# An antibody Fv against a plasmid stabilization protein

A tyrosine lay among the aromatic side chains on the strands of the target, a plasmid stabilization system protein from the Microgenomates group. Acidic residues and a helix bearing lysine and histidine also contributed to the site, against which an antibody Fv was modelled. The structures and binding outcomes described here were computed predictions, with no affinity measurements to support them.

Target sequence: MSEIDEPIYHVFFTKTSHKQYQKLDKLTQKKVDKAILRLQESPNQPNTERLVGHPEAGYRYRIGNYRMLFDIYPDNEIYILHIWPRGKDYKK

Starting design: VH: QVQLVESGGGVVQPGRSLRLSCAASGFTFRRYIMHWVRQAPGKGLEWVAVIMSYEKFKYYADSVKGRFTISRDNSKNTLYLQMNSLRAEDTAVYYCARNYLRSSIFLHAFDIWGQGTMVTVSS VL: DIQMTQSPSTLSASVGDRVTITCRASQSINNYLAWYQQKPGKAPKLLIYKASNLQSGVPLRFSGSGSGTEFTLTISSLQPDDFATYYCQQSDFDSTFGQGTKVEIK

In silico complex, binder last:
């Protein structure tokens, strides 16, 4: 029997965001990994911004020159929808 | 005890439809990513589809896109595969499989498998 | 899309032999690779995930190694229970299996 402290929030990539993550350099991937660990405790982080009226996502996490877009679903599930350079958020 | 049991297989003519079911027990089904994998007689394994814990995120192999639909009913602990416009090349044993980590960010390995249900498409 | 190629397709071995099966990906898949064992008429069984992590309940004679495009499953001392077909799997969203390696008694 394995006893594991489960995170408060469960964070998932989608197929799209996983491909975007894989294209990042190692240093940026490390920053994303740390951001995911923080989101596992709470989406309410200093770097988190709620997006009102945005078609792409409900929340944004700032990571240097990148933004990690995510939504929150029932049962404390967080889906990372995109990881984009700053400025791409407005091309739709 | 963790178990997956597939049902709904059978013999059908090309162009017909079948719906497969996979009954889950012994674990918190709604929290797991679930897959369908098939194996044609005497052949290797072919991944078919995945449905995430949140049911709106679904992905399909190119060979079945537009014809097959994966779905789940978390209140019944059941995974489904609706197979439309069946072809002879869809003949296979169909397995449902559980993703080994509930919250895996990077991995879709399958730690629990059912015993499969046979689908034969022939005229 | 990513192609997974196993070698050999068939391997004859005796009990006690060291057995090595190779899996090659057409593109880098990092360490997103799993290994499965399948016996006739049975569902596959997960052996290795994330290239080198042994699944719970799998004997220690099994090990996995590799990253990027080339991966190896090793059975250090083949046992009678190990005669089976082995599959590698690129374990990402667009999952892809190798064609299988049948390990037969010599």
């Amino acid at each position: 029997m394995s006893e594991i402290d489960e995170p408060i929030y469960h964070v998932f990539f989608t197929k799209t965001s996983h491909k975007q993550y894989q294209k990042l350099d190692k240093l940026t991937q490390k920053k994303v990994d740390k951001a995911i660990l923080r989101l596992q405790e709470s989406p309410n982080q200093p770097n988190t911004e709620r997006l009102v009226g945005h078609p792409e996502a409900g929340y944004r996490y700032r990571i240097g020159n990148y933004r990690m877009l995510f939504d929150i679903y029932p049962d404390n599930e967080i889906y990372i929808l995109h990881i984009w350079p700053r400025g791409k958020d407005y091309k739709k | 005890q963790v178990q997956l049991v597939e049902s709904g297989g059978g013999v059908v003519q090309p162009g017909r439809s079948l719906r497969l079911s996979c009954a889950a027990s012994g674990f918190t089904f709604r929290r797991y990513i679930m897959h369908w994998v098939r194996q044609a007689p005497g052949k290797g394994l072919e991944w078919v589809a995945v449905i995430m814990s949140y049911e709106k995120f679904k992905y399909y192999a190119d060979s079945v896109k537009g014809r097959f639909t994966i779905s789940r009913d978390n209140s019944k602990n059941t995974l489904y595969l609706q197979m439309n416009s069946l072809r002879a090349e869809d003949t296979a044993v169909y397995y449902c499989a559980r993703n080994y980590l509930r919250s895996s960010i990077f991995l879709h390995a399958f730690d629990i498998w059912g015993q499969g249900t046979m689908v034969t498409v022939s005229s | 899309d990513i192609q997974m190629t196993q070698s050999p397709s068939t391997l004859s071995a005796s009990v006690g032999d060291r057995v090595t099966i190779t899996c090659r990906a057409s593109q880098s898949i990092n360490n997103y690779l799993a290994w499965y064992q399948q016996k006739p008429g049975k569902a596959p069984k997960l052996l290795i995930y994330k290239a080198s992590n042994l699944q719970s309940g799998v004997p220690l004679r099994f090990s996995g190694s590799g990253s990027g495009t080339e991966f190896t499953l090793t059975i250090s001392s083949l046992q009678p229970d190990d005669f089976a077909t082995y599959y590698c799997q690129q374990s990402d969203f667009d999952s892809t299996f190798g064609q299988g390696t049948k390990v037969e008694i010599k």

Numbering ran sequentially along each chain, and binder residues are marked heavy or light. In the starting model that tyrosine, target Tyr79, met CDR-H2, while CDR-L3 lay against target Lys15 and His18. Each trial was made on, and compared with, the best design so far, called the template.

## CDR-L3 and the target helix

Trial 1 introduced light p.Asp92Asn, and predicted affinity stayed about the same. The aspartate had hydrogen-bonded to target His18 and Gln22. Asparagine kept the bond to Gln22 and simply rested against His18, while heavy Phe57 lost touch with target Leu81. A negative charge therefore seemed dispensable here, but the template remained unchanged.

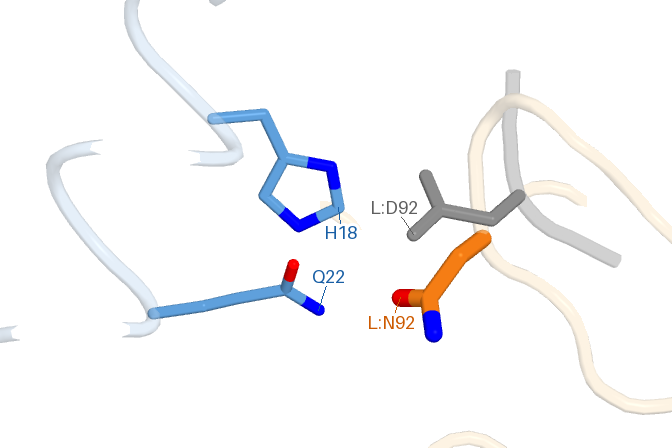
Light p.Asp92Asn is shown with the old side chain in gray, the new one in orange, and target His18 and Gln22 in blue. Here and below, any dashes link polar atoms that lie close in one sampled model; a bond that most other predictions lack is treated as absent in the text.

## CDR-H2 and the aromatic strands

In trial 2, heavy p.Tyr54Glu / light p.Gln55Tyr was predicted to boost binding. Like the tyrosine before it, heavy Glu54 lay against target Tyr73 and Tyr79 and made a backbone hydrogen bond to the latter. Light position 55, in CDR-L2, had no lasting contact before or after. Heavy Lys56 newly reached target Tyr73, which may have helped, although neither substitution could be credited alone. Both entered the template.

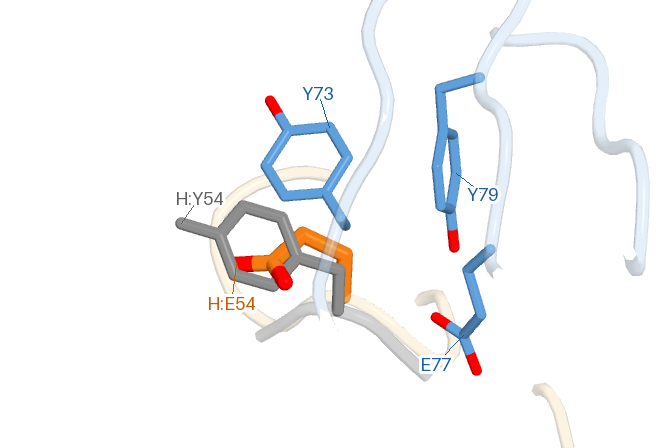
Heavy p.Tyr54Glu is shown beside target Tyr73, Glu77 and Tyr79.

Trial 3 made heavy p.Phe57Lys, and predicted affinity decreased sharply. The phenyl ring had nestled among target Thr14, Tyr73, Tyr79 and Leu81, whereas the lysine variant could not be placed reliably on the target. A flexible, charged side chain was probably a poor match for this largely nonpolar patch. Phenylalanine stayed.

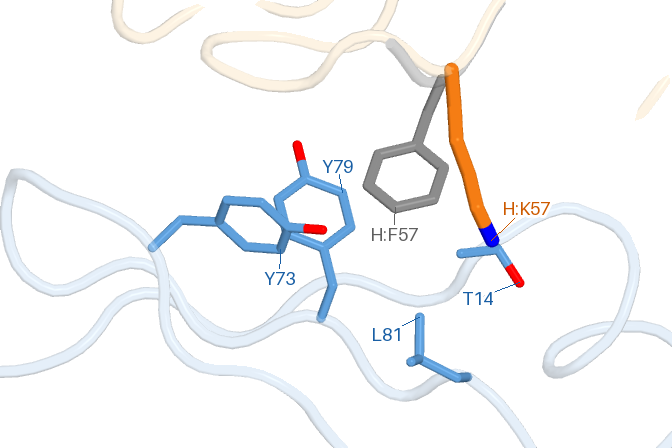
Heavy p.Phe57Lys is overlaid on the earlier design's pose, with target Thr14, Tyr73, Tyr79 and Leu81.

With heavy p.Met52Glu in trial 4, predicted binding was much weaker. Methionine had lain against the rings of target Phe12 and Tyr79, and the variant yielded no trustworthy binding arrangement. Stripping water from a carboxylate to set it against aromatic rings is costly, which offered a plausible explanation. The substitution was discarded.

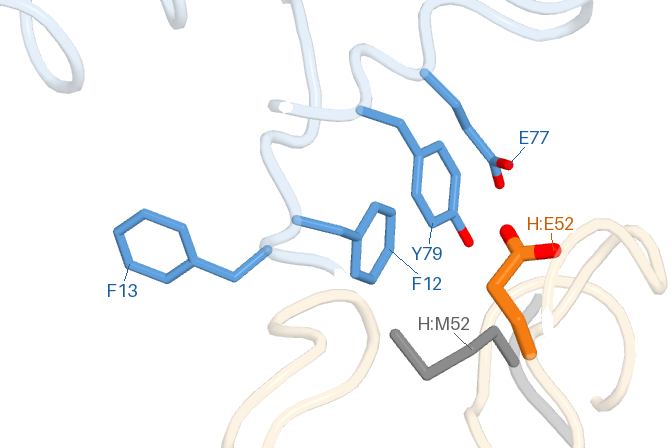
Heavy p.Met52Glu is overlaid on the earlier design's pose, with target Phe12, Phe13, Glu77 and Tyr79.

Trial 5, heavy p.Glu54Tyr / light p.Ala51Ile, was inferior by the score. The restored tyrosine made the same contacts as glutamate, and light position 51 in CDR-L2 formed no stable contact with either side chain. However, heavy Ile33 and Met52 lost target Phe12, and heavy Lys56 lost target Tyr73. New packing of heavy Met52 against target Thr14 and light Asp94 against target Lys15 apparently did not compensate. Together with trial 2, this suggested that glutamate suited heavy position 54 better than tyrosine, though neither trial isolated it. The template was kept.

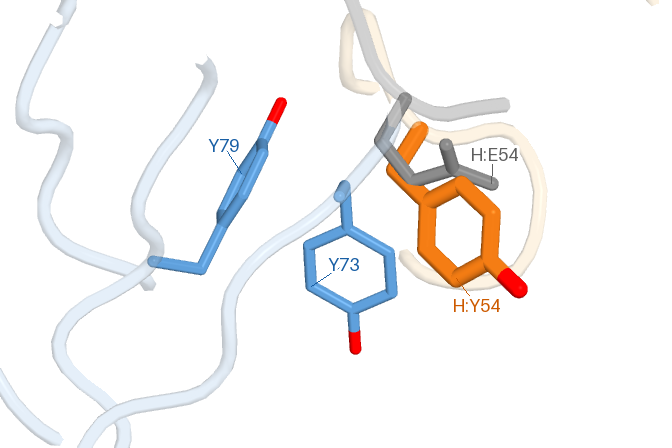
Heavy p.Glu54Tyr is shown with target Tyr73 and Tyr79.

The pair in trial 6, heavy p.Ser53Tyr / p.Phe106Ile, was expected to hurt binding badly. The small serine had touched target Phe12 and hydrogen-bonded to target Glu77 and Tyr79, while heavy Phe106 in CDR-H3 had leaned on target Phe13. No dependable model of the complex emerged. Tyrosine may have overcrowded the serine's niche, but loss of the CDR-H3 ring could also have mattered. Neither change was retained.

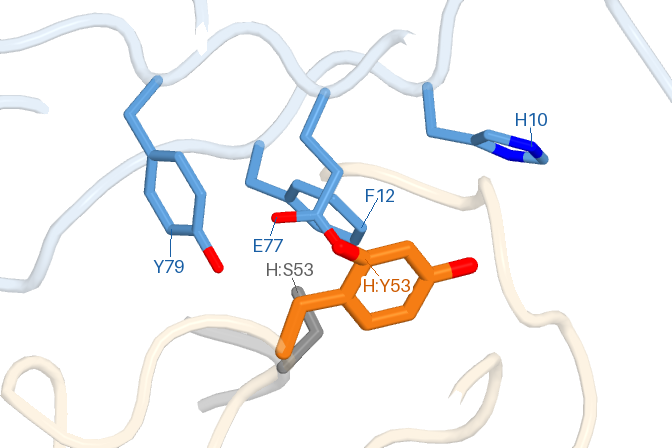
Heavy p.Ser53Tyr appears with target His10, Phe12, Glu77 and Tyr79.

In trial 7, heavy p.Glu54Arg increased predicted affinity. Arginine preserved the packing against target Tyr73 and Tyr79 and the backbone hydrogen bond to Tyr79. It added a salt bridge to target Glu77 and a hydrogen bond to the backbone of target Pro74. Its long stem apparently served the aromatic surface while its guanidinium group reached polar partners that glutamate had not engaged. This variant became the template.

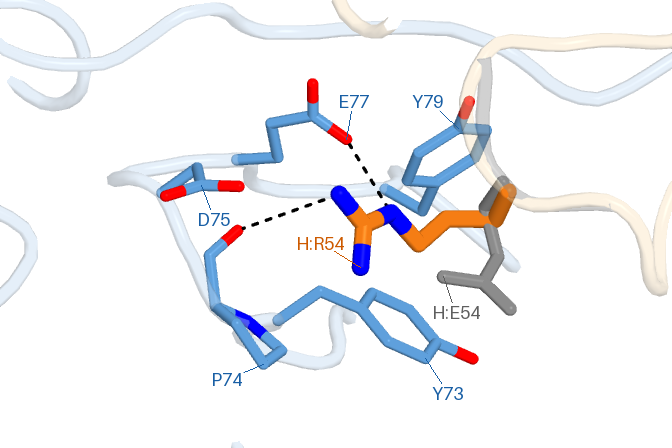
Heavy p.Glu54Arg is shown among target Tyr73, Pro74, Asp75, Glu77 and Tyr79.

## CDR-H2 and its neighbouring loops

Trial 8 combined heavy p.Arg30Ile / p.Met52Pro and was predicted to diminish binding greatly. In CDR-H1, arginine's salt bridge to target Asp75 gave way to an isoleucine that only grazed target Asp75 and Glu77. Proline kept methionine's contact with target Tyr79 but no longer reached target Phe12. Either the lost charge pair or the reduced packing could have been responsible, and the template stood.

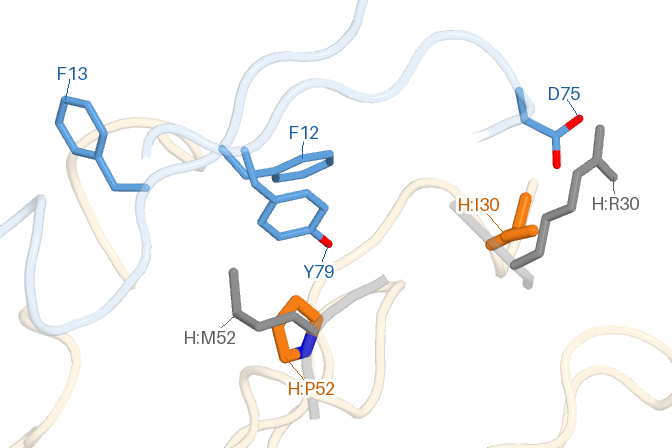
Heavy p.Arg30Ile / p.Met52Pro is shown with target Phe12, Phe13, Asp75 and Tyr79.

Heavy p.Phe57Leu / p.Leu101Ile, in trial 9, was far inferior by the score. Of the phenyl ring's partners, leucine retained only target Tyr79, and heavy Arg54 lost its bond to target Pro74. Heavy position 101 in CDR-H3, previously without a stable contact, now brushed target His10, and light Asp92 gained packing against target His18. Read with trial 3, this suggested that heavy position 57 needed the breadth of a ring as well as hydrophobicity. The pair was dropped.

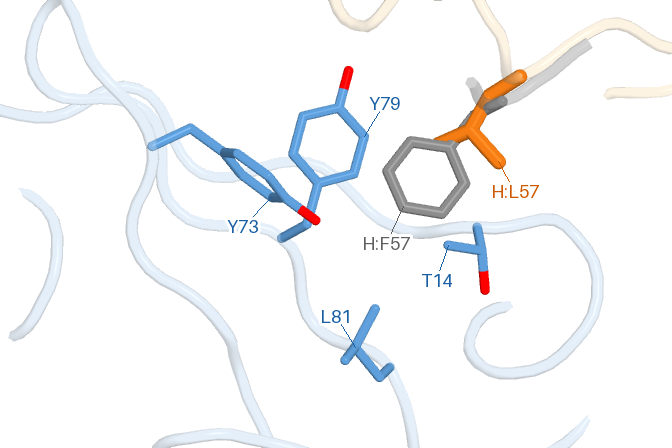
Heavy p.Phe57Leu appears beside target Thr14, Tyr73, Tyr79 and Leu81.

Trial 10 brought heavy p.Arg54Pro / light p.Asp94Gly, and predicted binding became far weaker. Proline still touched target Tyr73 and Tyr79 but made none of arginine's polar contacts. These included the backbone bond to Tyr79, a loss consistent with proline's lack of an amide hydrogen. Heavy Ser53 also lost a hydrogen bond to target Tyr79, and glycine in CDR-L3 removed the salt bridge to target Lys15. The blame could not be apportioned, and neither substitution was kept.

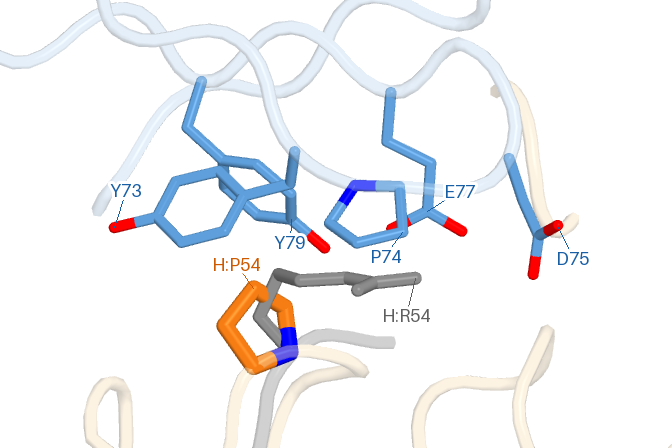
Heavy p.Arg54Pro is shown with target Tyr73, Pro74, Asp75, Glu77 and Tyr79.

After heavy p.Ser53Trp / p.Arg54Gly in trial 11, predicted affinity decreased steeply. Both original residues had bonded to target Glu77 and Tyr79, whereas the variant's position on the target was too uncertain to interpret. Tryptophan was plausibly too bulky, and glycine both removed arginine's side chain and may have loosened the loop. The template was unchanged.

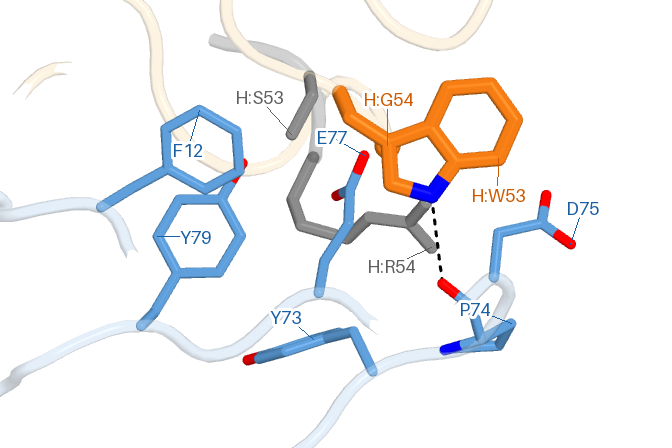
Heavy p.Ser53Trp / p.Arg54Gly appears with target Phe12, Tyr73, Pro74, Asp75, Glu77 and Tyr79.

Trial 12, heavy p.Tyr32Thr / p.Arg54Asn, was expected to hurt binding severely. Asparagine held on to target Tyr79 through packing and the backbone bond, but lost target Tyr73, Pro74 and Glu77, probably because it is short and neutral. Heavy position 32 in CDR-H1 had no persistent contact in either form, although an effect on loop shape remained possible. The variant was set aside.

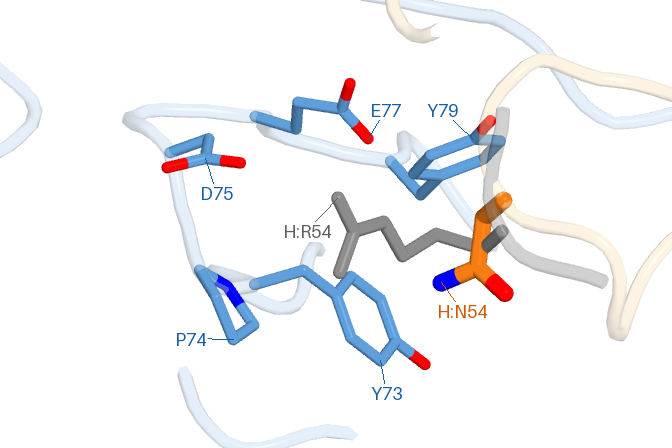
Heavy p.Arg54Asn is shown beside target Tyr73, Pro74, Asp75, Glu77 and Tyr79.

In trial 13, heavy p.Ile33Trp / p.Arg54Phe gave much weaker predicted binding. Phenylalanine maintained the contacts with target Tyr73 and Tyr79 but could not replace arginine's bonds to target Pro74 and Glu77. In CDR-H1, tryptophan touched target Phe12 as isoleucine had, while heavy Met52 lost that contact, perhaps displaced by the larger ring. Both changes could have contributed, and both were discarded.

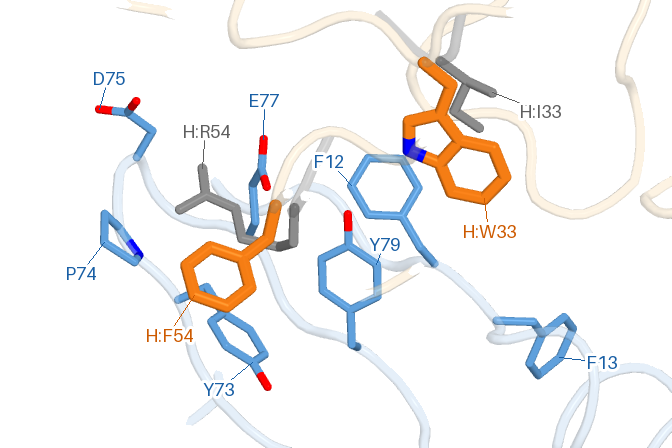
Heavy p.Ile33Trp / p.Arg54Phe is shown with target Phe12, Phe13, Tyr73, Pro74, Asp75, Glu77 and Tyr79.

Heavy p.Tyr59Phe, in trial 14, was predicted to diminish binding. This CDR-H2 tyrosine had rested against target Lys15 and hydrogen-bonded to its backbone. Phenylalanine touched target Thr14 and Lys15 but lacked the bond. Since only a hydroxyl was removed, that bond probably mattered, even though heavy Arg54 gained a salt bridge to target Asp75. Tyrosine was retained.

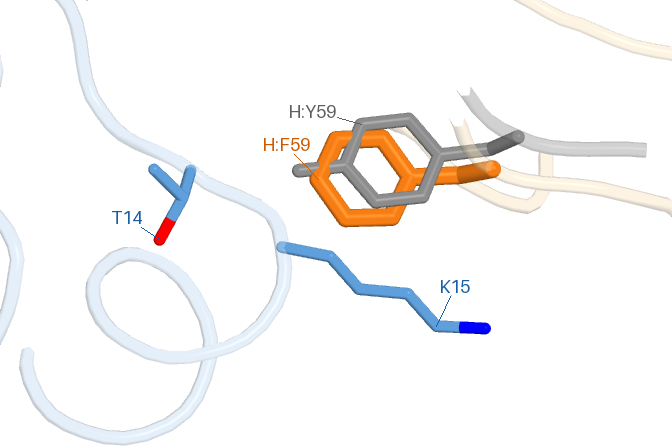
Heavy p.Tyr59Phe appears next to target Thr14 and Lys15.

Trial 15 introduced heavy p.Arg31Tyr / p.Ser53Thr, which was superior by the score. In CDR-H1, arginine's hydrogen bond to target His10 was exchanged for tyrosine packing against target Asp75. Threonine kept serine's hydrogen bonds to target Glu77 and Tyr79 and added packing against target Phe12 and Glu77, suggesting room for a methyl group. Heavy Arg54 also gained a salt bridge to target Asp75, and light Asp94 gained packing against target Lys15. The individual contributions were unresolved, and both substitutions were carried forward.

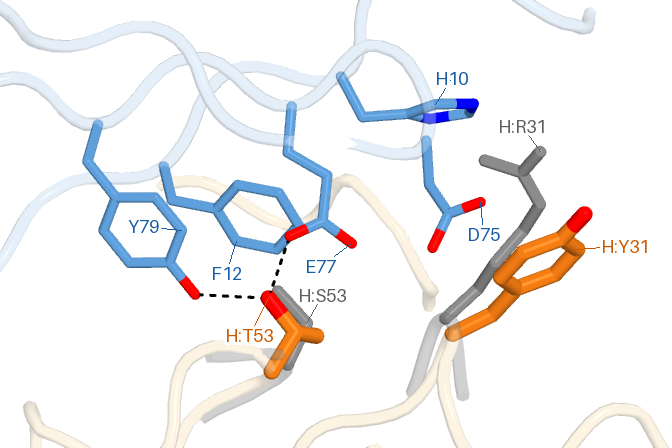
Heavy p.Arg31Tyr / p.Ser53Thr is shown with target His10, Phe12, Asp75, Glu77 and Tyr79.

## The whole interface

The best design overall came from trial 15 and carried heavy p.Arg31Tyr / p.Ser53Thr / p.Tyr54Arg with light p.Gln55Tyr. Its predicted binding was far stronger than that of the starting design, and its interface was modelled with confidence.

Final design: VH: QVQLVESGGGVVQPGRSLRLSCAASGFTFRYYIMHWVRQAPGKGLEWVAVIMTREKFKYYADSVKGRFTISRDNSKNTLYLQMNSLRAEDTAVYYCARNYLRSSIFLHAFDIWGQGTMVTVSS VL: DIQMTQSPSTLSASVGDRVTITCRASQSINNYLAWYQQKPGKAPKLLIYKASNLYSGVPLRFSGSGSGTEFTLTISSLQPDDFATYYCQQSDFDSTFGQGTKVEIK

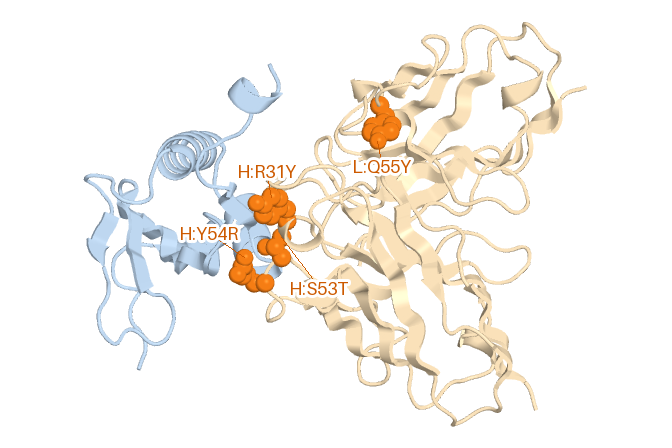
The final complex is shown with the target in pale blue, the binder in pale orange, and side chains that differ from the start as orange spheres.

The predictions favored a binder whose CDR-H2 covered the aromatic surface around target Tyr79 and bonded to its acidic edge. That meant nonpolar methionine at heavy position 52, a small hydroxyl-bearing residue at 53, long, cationic arginine at 54, a phenyl ring at 57 and tyrosine with its hydroxyl at 59. Salt bridges from heavy Arg30 to target Asp75 and from light Asp94 to target Lys15 appeared worth keeping, though neither was tested alone, while light position 92 tolerated an amide.

The predictions disfavored glutamate at heavy position 52, lysine at 57 and removal of the hydroxyl at 59. Less directly, paired substitutions argued against large rings at heavy position 53, proline at 52 or 54, a smaller hydrophobe at 57, and replacements for heavy Arg54 that gave up its polar reach.